# An antibody Fv against a Flavobacterium lipocalin-like protein

The target is a lipocalin-like domain-containing protein from Flavobacterium.

Target sequence: MKKIFGLLLTLACLAGCSSDDNAKKDAVSLDQLAKRWYYKATKIGNSSSDYVHQPCGKDYLEFVAPNTVKELHWTDCQQDPETETGTYTVNAEINQLTTTLGTETVTYIIKKLNSKELEAETSIANAKVTFVFTSVP

Starting Fv, numbered sequentially along each chain: VH: QVQLVQSGGGVVQPGRSLKLSCLASGYTSRYIFFNWVKQRPGRGLEWIGRIFPDFGVPHYNQDFKDRFTISRDKSKNTLYLQMNSLRPEDTAVYYCARQDDLYLADWGQGTLVTVSS VL: DIQMTQSPSTLSASVGDRVTITCKASENLYSYLSWYQQKPGKAPKLLIYGASTLQTGVPSRFSGSGSGTDFTLTISSLQPDDFATYYCGQAYKLPITFGQGTKVEVK

This is the structural model for those sequences.
Amino acid sequence: MKKIFGLLLTLACLAGCSSDDNAKKDAVSLDQLAKRWYYKATKIGNSSSDYVHQPCGKDYLEFVAPNTVKELHWTDCQQDPETETGTYTVNAEINQLTTTLGTETVTYIIKKLNSKELEAETSIANAKVTFVFTSVP
Amino acid sequence: QVQLVQSGGGVVQPGRSLKLSCLASGYTSRYIFFNWVKQRPGRGLEWIGRIFPDFGVPHYNQDFKDRFTISRDKSKNTLYLQMNSLRPEDTAVYYCARQDDLYLADWGQGTLVTVSS
Amino acid sequence: DIQMTQSPSTLSASVGDRVTITCKASENLYSYLSWYQQKPGKAPKLLIYGASTLQTGVPSRFSGSGSGTDFTLTISSLQPDDFATYYCGQAYKLPITFGQGTKVEVK
Repeated sequence: MKKIFGLLLTLACLAGCSSDDNAKKDAVSLDQLAKRWYYKATKIGNSSSDYVHQPCGKDYLEFVAPNTVKELHWTDCQQDPETETGTYTVNAEINQLTTTLGTETVTYIIKKLNSKELEAETSIANAKVTFVFTSVP
Repeated sequence: QVQLVQSGGGVVQPGRSLKLSCLASGYTSRYIFFNWVKQRPGRGLEWIGRIFPDFGVPHYNQDFKDRFTISRDKSKNTLYLQMNSLRPEDTAVYYCARQDDLYLADWGQGTLVTVSS
Repeated sequence: DIQMTQSPSTLSASVGDRVTITCKASENLYSYLSWYQQKPGKAPKLLIYGASTLQTGVPSRFSGSGSGTDFTLTISSLQPDDFATYYCGQAYKLPITFGQGTKVEVK
């Protein structure tokens, strides 16, 4: 399989196309993080599974600037949804997001972030796991 | 205190199917795996596979992937092992186990499956 | 696949004996090795994880050591409750694999 070259993708917008931006990487726009992100799919290696929501509502993470993260998920539609509120931090230099919800702290590398899509990769039980989200309800 | 309560075993003829259940409770993280482990009578432990339950991603031991399916019913907090085309060598006790990090921390009581003609 | 080899397969011992069981992995596990105890008709029970960390509620007479490919479970003074089969296991890489077991039985 011929490799698709990587860096030609720097077709510059006018603001970002000054000088030798050929080495410019896909920058993660942190301005887009602070919204509600519905679970869409999970990937581990070559395996992927679409996220199955309950009919009563969708599961999501919600980031509220400067440092609040909320999770809501439905287990049983006859009960209230489970909610948790915690904190997050971002290290924009390495596209790193760290969340703490309850007793669980997770560190992600943000692989994609735009107005509609978030892909965040972490390691769980020595496996690379990518969570795929959409901001579209 | 995590609890794993198993059910669904029994005696079946070769070529038939059986679905085992594991009711899981008492855990709080969504970022854990649940595993299925086989133990033939008088033998050691053999890993079948695992699932990332809220996210639906299973992993399989290649020896089992063509006949066994791991799944989850989120609203019932129940994990399943669907076993198809059963053979006499599938006669075993089947355990479900919750994985914490890189070890199997909590185990169900086991379910006996007997495949005989 | 990472193969796990325990030694011995069967061990006869008396109450009060020091018991040592070894586990050899075919690949470097670093410290990611666990020990399980199983009594007849019962599920396995986690004793030790991370090669040497005792699970909550496990008596201090149990200890684990080793790293890399060579690991040891030690029972410093065998008690009547310790007659069981012991398994090492690894979940460092898939597939998860276990040793063949060591049965510790009454001499």

All structures and binding outcomes here are computed predictions, not assay measurements.

## CDR-H2 and its surroundings

Would a variant with leucine in place of heavy-chain Phe33, tryptophan in place of Asp54 and arginine in place of Phe55 bind better or worse than the starting design?

Far worse, by prediction, with no reliable pose. Phe33 originally rests on target Ile44, Ile124 and Ala125, and Phe55 on Tyr39, Thr42, Tyr51 and Phe131, while Asp54 only grazes Tyr51. A charge among those rings is plausibly costly, but any of the mutations could contribute.

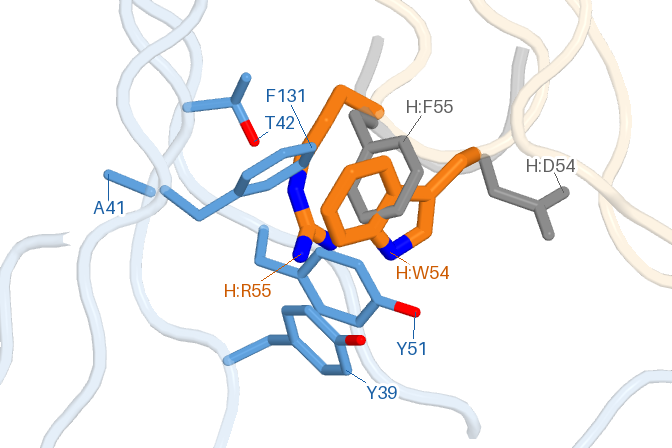
Heavy-chain Arg55 and Trp54, laid onto the earlier pose near target Tyr39, Tyr51 and Phe131, with old side chains gray, new ones orange and target residues blue. The close-ups each come from a single predicted structure, whose polar contacts are dashed; the text goes by what most predictions agree on, which may be fewer bonds.

How does a variant with tyrosine in place of heavy-chain Phe55 and threonine in place of Pro58 compare?

It is predicted to bind more tightly and becomes the current lead. Tyr55 keeps the ring's packing and adds a backbone hydrogen bond to target Ser49. Thr58 bonds through its backbone to Ser47, where proline, lacking an amide hydrogen, made no lasting contact. These gains seem to outweigh heavy-chain Lys74 losing its bond to target Tyr51, though neither mutation is tested alone.

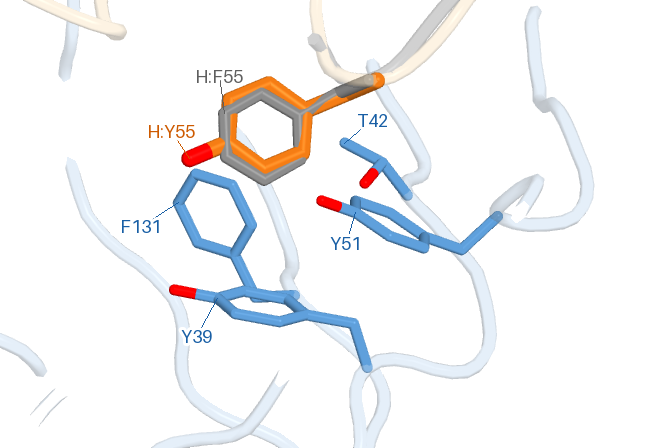
Tyrosine in place of heavy-chain Phe55, beside target Tyr39, Thr42, Tyr51 and Phe131.

## Across the heavy-chain loops

Would binding be better or worse with valine in place of heavy-chain Tyr31 and tyrosine in place of Asp100?

Much worse, the prediction says. Tyr31 spans target Glu104, Val106, Ile124 and Phe131, whereas the shorter valine reaches only Ile124 and Phe131. Tyr100 merely brushes Glu104. The pose shifts, pulling heavy-chain Val57 off target Thr42 and Ile44, and new contacts from heavy-chain Asp54 apparently cannot compensate.

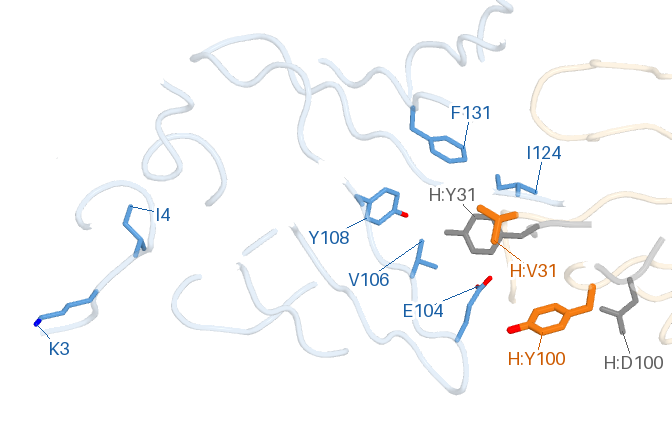
Heavy-chain Val31 and Tyr100 near target Glu104, Val106, Ile124 and Phe131.

Does a variant with arginine in place of heavy-chain Ser29 and leucine in place of Val57 hold on more tightly?

Seemingly not; its predicted grip loosens greatly, leaving no dependable pose. In the current lead, Ser29 hydrogen-bonds to target Glu104, and Val57 nestles against Thr42, Ile44, Ser47 and Ser48. Either larger side chain might crowd its site.

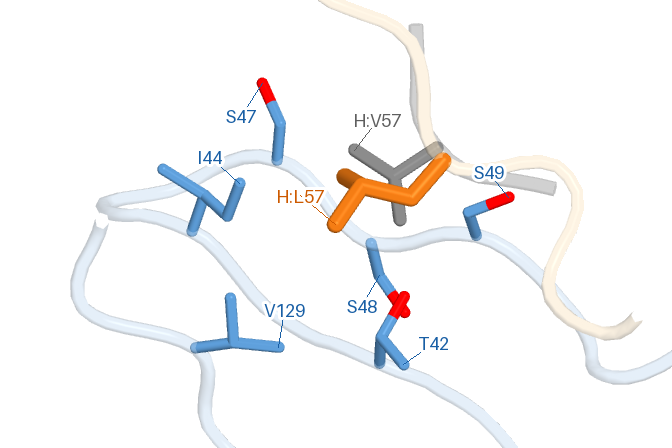
Leucine in place of heavy-chain Val57, near target Thr42, Ile44, Ser47 and Ser48.

Is a variant with tryptophan in place of heavy-chain Tyr31 and glutamate in place of Tyr55 a better or worse one to order?

Worse; predicted binding drops steeply and no pose is convincing. Both tyrosines pack around target Phe131. Glutamate offers charge where a ring fitted, and tryptophan may be too bulky, but their effects cannot be separated.

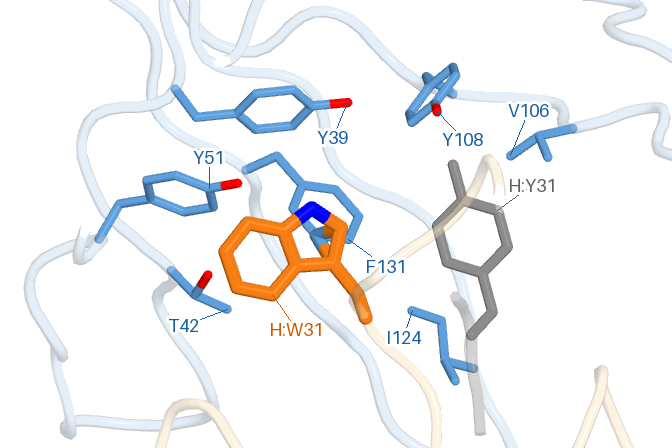
Tryptophan in place of heavy-chain Tyr31, near target Val106, Tyr108, Ile124 and Phe131.

How does a variant with tryptophan in place of heavy-chain Phe52 and phenylalanine in place of Tyr103 bind, compared with the current lead?

It is predicted to bind far more weakly. Trp52 retains target Ile124 and Phe131 but loses Thr42, the pose moves, and heavy-chain Tyr31 leaves target Val106. Position 103 has no stable contact either way, which casts suspicion on the larger ring at 52.

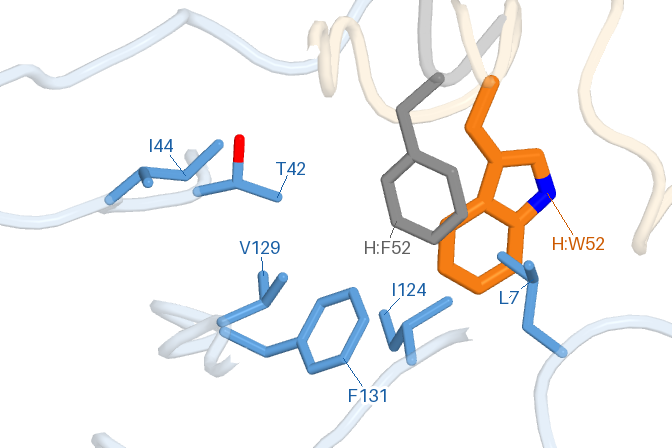
Tryptophan in place of heavy-chain Phe52, near target Thr42, Ile124 and Phe131.

Would binding be better or worse with phenylalanine in place of heavy-chain Tyr55, methionine in place of Val57 and isoleucine in place of Tyr103?

Apparently much worse, as modelled. Phe55 keeps its packing but loses the backbone bond to target Ser49. Met57 trades Thr42 for Lys43, and Ile103 just skims Lys3. These modest changes do not fully explain so large a drop.

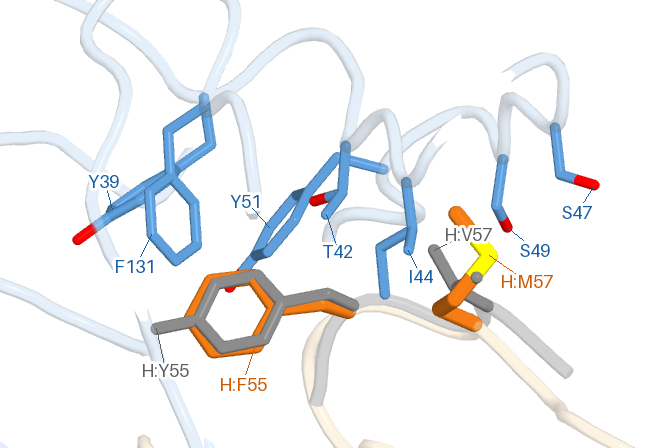
Heavy-chain Phe55 and Met57 near target Thr42, Ile44, Ser49 and Tyr51.

Does a variant with tryptophan in place of heavy-chain Tyr31, glutamine in place of Asp100 and tryptophan in place of Asp101 hold on more tightly?

Seemingly not; predicted binding falls sharply, without a trustworthy pose. The aspartates offer little direct contact, with Asp101 only grazing target Ala125, but Tyr31 is closely packed. Trp31 again accompanies a large loss, though never by itself.

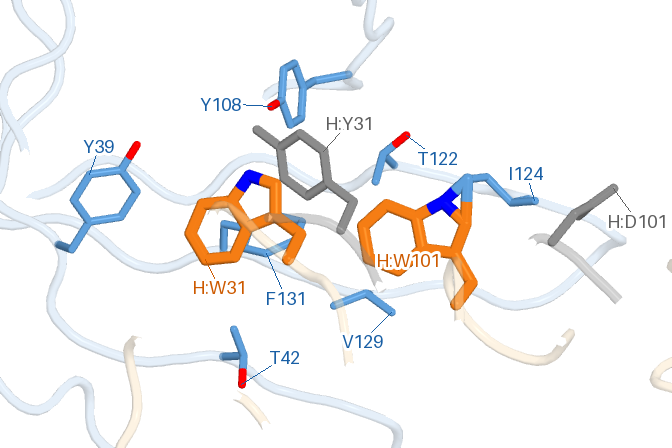
Heavy-chain Trp31 and Trp101 near target Tyr108, Ile124, Val129 and Phe131.

With only histidine in place of heavy-chain Tyr31, is binding better or worse?

Worse; predicted binding drops a long way. His31 keeps target Ile124 and Phe131 but loses Glu104 and Val106. As the pose shifts, heavy-chain Val57 leaves target Thr42 and heavy-chain His59 leaves target Ile44. In this design, tyrosine's reach appears to steady the wider interface.

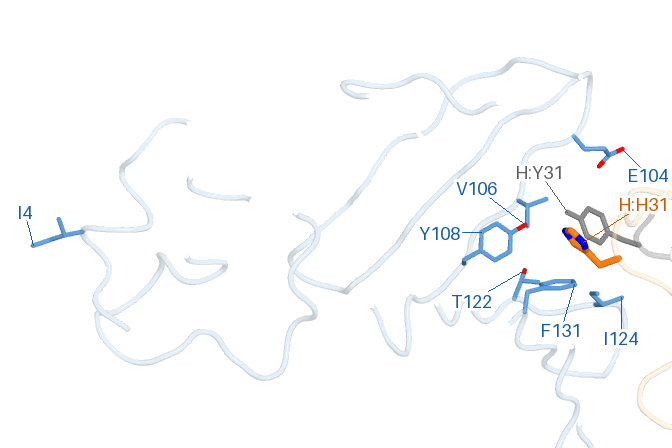
Histidine in place of heavy-chain Tyr31, near target Glu104, Val106, Ile124 and Phe131.

## The target's Ile44 strand and Ile124 region

How does a variant with threonine in place of heavy-chain Val57 and phenylalanine in place of light-chain Tyr92 compare?

It is expected to bind far more weakly, and its pose is uncertain. Threonine has valine's shape but brings a hydroxyl toward the nonpolar target Ile44. Light-chain Tyr92 packs against target Asn126 and bonds to it through the backbone, which phenylalanine could also do. Thr57 is therefore a plausible but unproven cause.

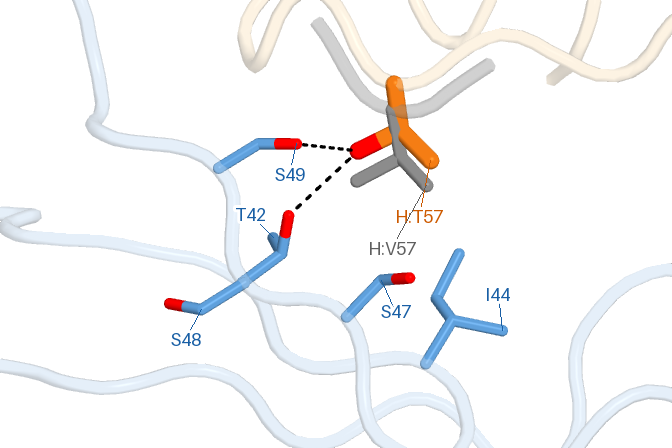
Threonine in place of heavy-chain Val57, near target Thr42, Ile44 and Ser47.

Would binding be better or worse with leucine in place of heavy-chain Phe52?

Better, by prediction, and this becomes the current lead. Leu52 keeps target Ile124 while giving up Thr42 and Phe131, and light-chain Tyr92 stops packing on target Asn126. However, heavy-chain Arg30 gains a salt bridge to target Asp59, and heavy-chain Lys74 regains target Tyr51. The smaller side chain may let its neighbours settle more favorably.

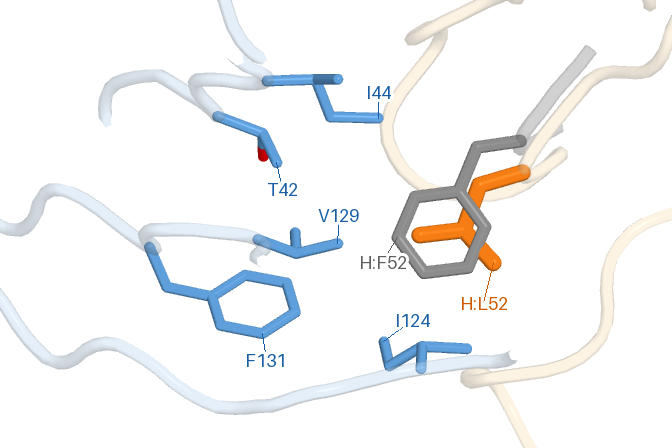
Leucine in place of heavy-chain Phe52, near target Thr42, Ile124 and Phe131.

Does a variant with tryptophan in place of heavy-chain Leu52 hold on more tightly?

Seemingly not; its modelled grip loosens drastically. Trp52 adds target Phe131 to its Ile124 contact, but heavy-chain Tyr31 loses both, along with its hydrogen bond to target Tyr108. A new bond from heavy-chain Arg30 to target His73 does not rescue it. Positions 31 and 52 appear to compete for space.

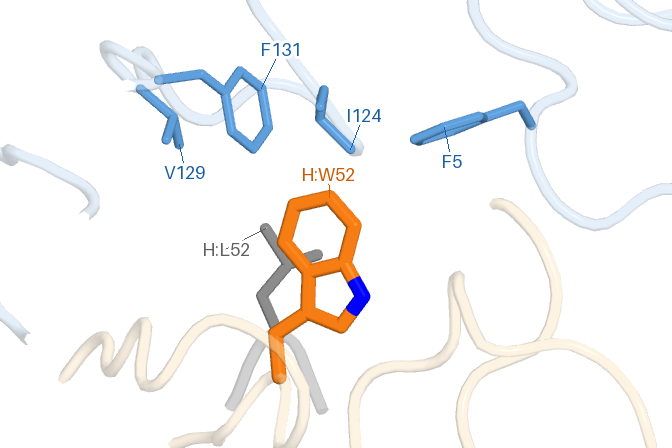
Tryptophan in place of heavy-chain Leu52, near target Ile124, Val129 and Phe131.

## The interface core and its rim

Is a variant with tyrosine in place of heavy-chain Asp100 a better or worse one to order?

Worse; predicted binding drops. Neither residue keeps contact with the target, and heavy-chain Lys74 even gains a bond to the backbone of target Val52. The contacts leave this loss unexplained.

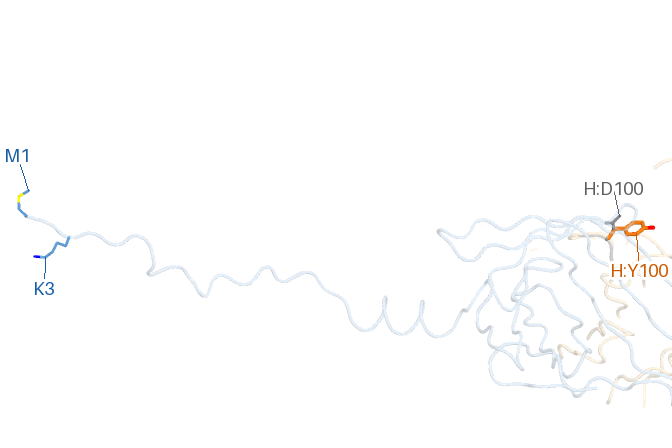
Tyrosine in place of heavy-chain Asp100, with target Met1 and Lys3.

How does a variant with histidine in place of heavy-chain Tyr31, aspartate in place of light-chain Tyr32 and alanine in place of light-chain Leu94 compare?

It is predicted to bind more tightly and becomes the current lead. His31 hydrogen-bonds to target Glu104 and keeps Ile124, giving up Val106, Tyr108 and Phe131. Heavy-chain Phe33, Leu52 and Gly56 gain contacts with target Ala127, Val129 and Ser49, respectively. Neither light-chain position has a steady target contact, before or after. Histidine fared badly earlier, so its success may depend on Leu52, on indirect light-chain effects, or both.

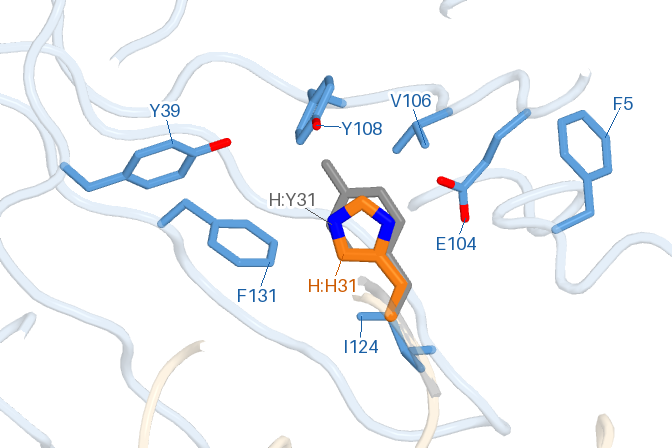
Histidine in place of heavy-chain Tyr31, near target Glu104, Tyr108 and Ile124.

Would binding be better or worse with lysine in place of heavy-chain Arg30, asparagine in place of heavy-chain Asp100 and asparagine in place of light-chain Tyr92?

Worse, according to the prediction. Lys30 preserves the salt bridge to target Glu71 but loses the Tyr51 hydrogen bond and His73 packing that suit arginine's broad, flat tip. Asn92 keeps the backbone bond to target Asn126, and position 100 still has no steady partner. Heavy-chain Gly56 and Lys74 also lose target Ser49 and Asp59, respectively. Lys30 is a likely contributor, but is not isolated.

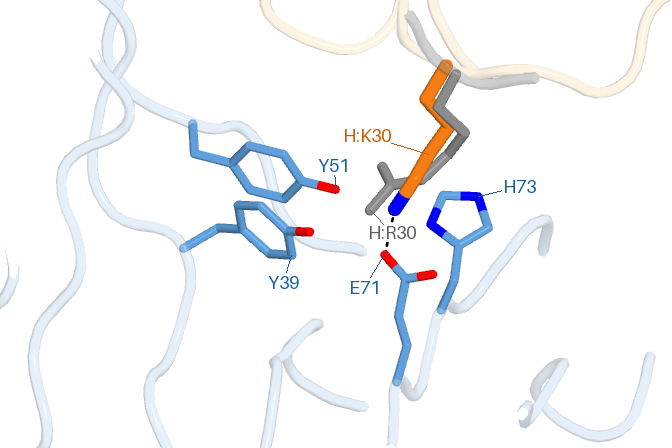
Lysine in place of heavy-chain Arg30, near target Tyr51, Glu71 and His73.

Does a variant with histidine in place of heavy-chain Tyr55, asparagine in place of Thr58 and arginine in place of Tyr103 hold on more tightly?

Seemingly not; its predicted grip is far looser. His55 keeps its packing and hydrogen-bonds to target Thr42, but the backbone bonds from positions 55 and 58 to Ser49 and Ser47 disappear. Arg103 finds no lasting partner. Losing those bonds may matter more than the contacts heavy-chain Lys74 gains with target Trp74 and Thr75.

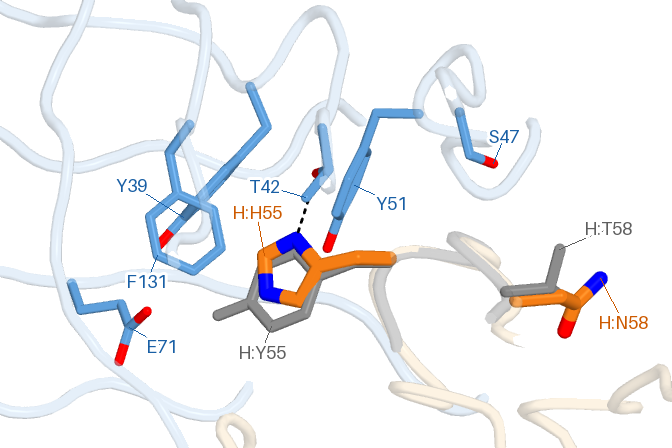
Heavy-chain His55 and Asn58 near target Thr42, Ser47, Tyr51 and Phe131.

## The whole interface

The best design carries heavy-chain His31, Leu52, Tyr55 and Thr58 with light-chain Asp32 and Ala94. It is predicted to bind far better than the starting design, with a confidently modelled interface.

Final sequence: VH: QVQLVQSGGGVVQPGRSLKLSCLASGYTSRHIFFNWVKQRPGRGLEWIGRILPDYGVTHYNQDFKDRFTISRDKSKNTLYLQMNSLRPEDTAVYYCARQDDLYLADWGQGTLVTVSS VL: DIQMTQSPSTLSASVGDRVTITCKASENLYSDLSWYQQKPGKAPKLLIYGASTLQTGVPSRFSGSGSGTDFTLTISSLQPDDFATYYCGQAYKAPITFGQGTKVEVK

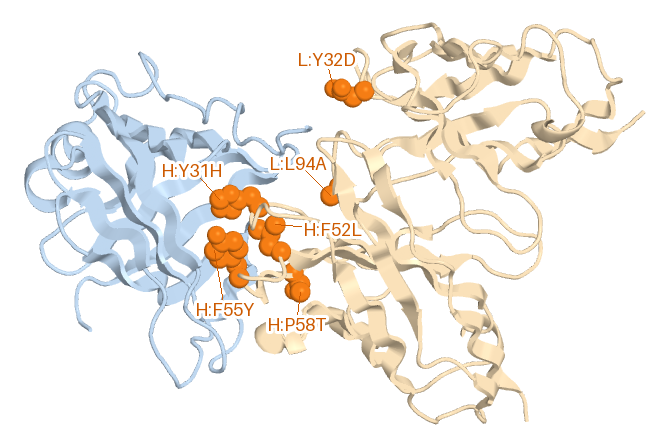
The final complex, with the target pale blue, the binder pale orange and side chains that differ from the start as orange spheres.

The predictions favor an interface carried mainly by the heavy chain. Its position 55 suits an uncharged aromatic ring, here tyrosine, against target Tyr39, Thr42, Tyr51 and Phe131. The backbone of heavy-chain Tyr55, Gly56 and Thr58 bonds to target Ser49 and Ser47, with compact Val57 against Ile44. Around target Ile124, the predictions favor heavy-chain Phe33 and the moderately sized Leu52. Heavy-chain position 31 needs a ring that reaches target Glu104, with histidine favored only alongside Leu52 and the light-chain mutations.

The polar contacts to preserve are heavy-chain Ser29 with target Glu104, Arg30 with Glu71 and Tyr51, and Lys74 with Asp59. Heavy-chain Leu102 and the light-chain Tyr92 backbone hold target Asn126.

The predictions argue most directly against tryptophan at heavy-chain 52 and tyrosine at 100. They also discourage tryptophan or valine at heavy-chain 31, a charge at 55, and replacing Val57 or Tyr103, although those mutations appear only in combinations.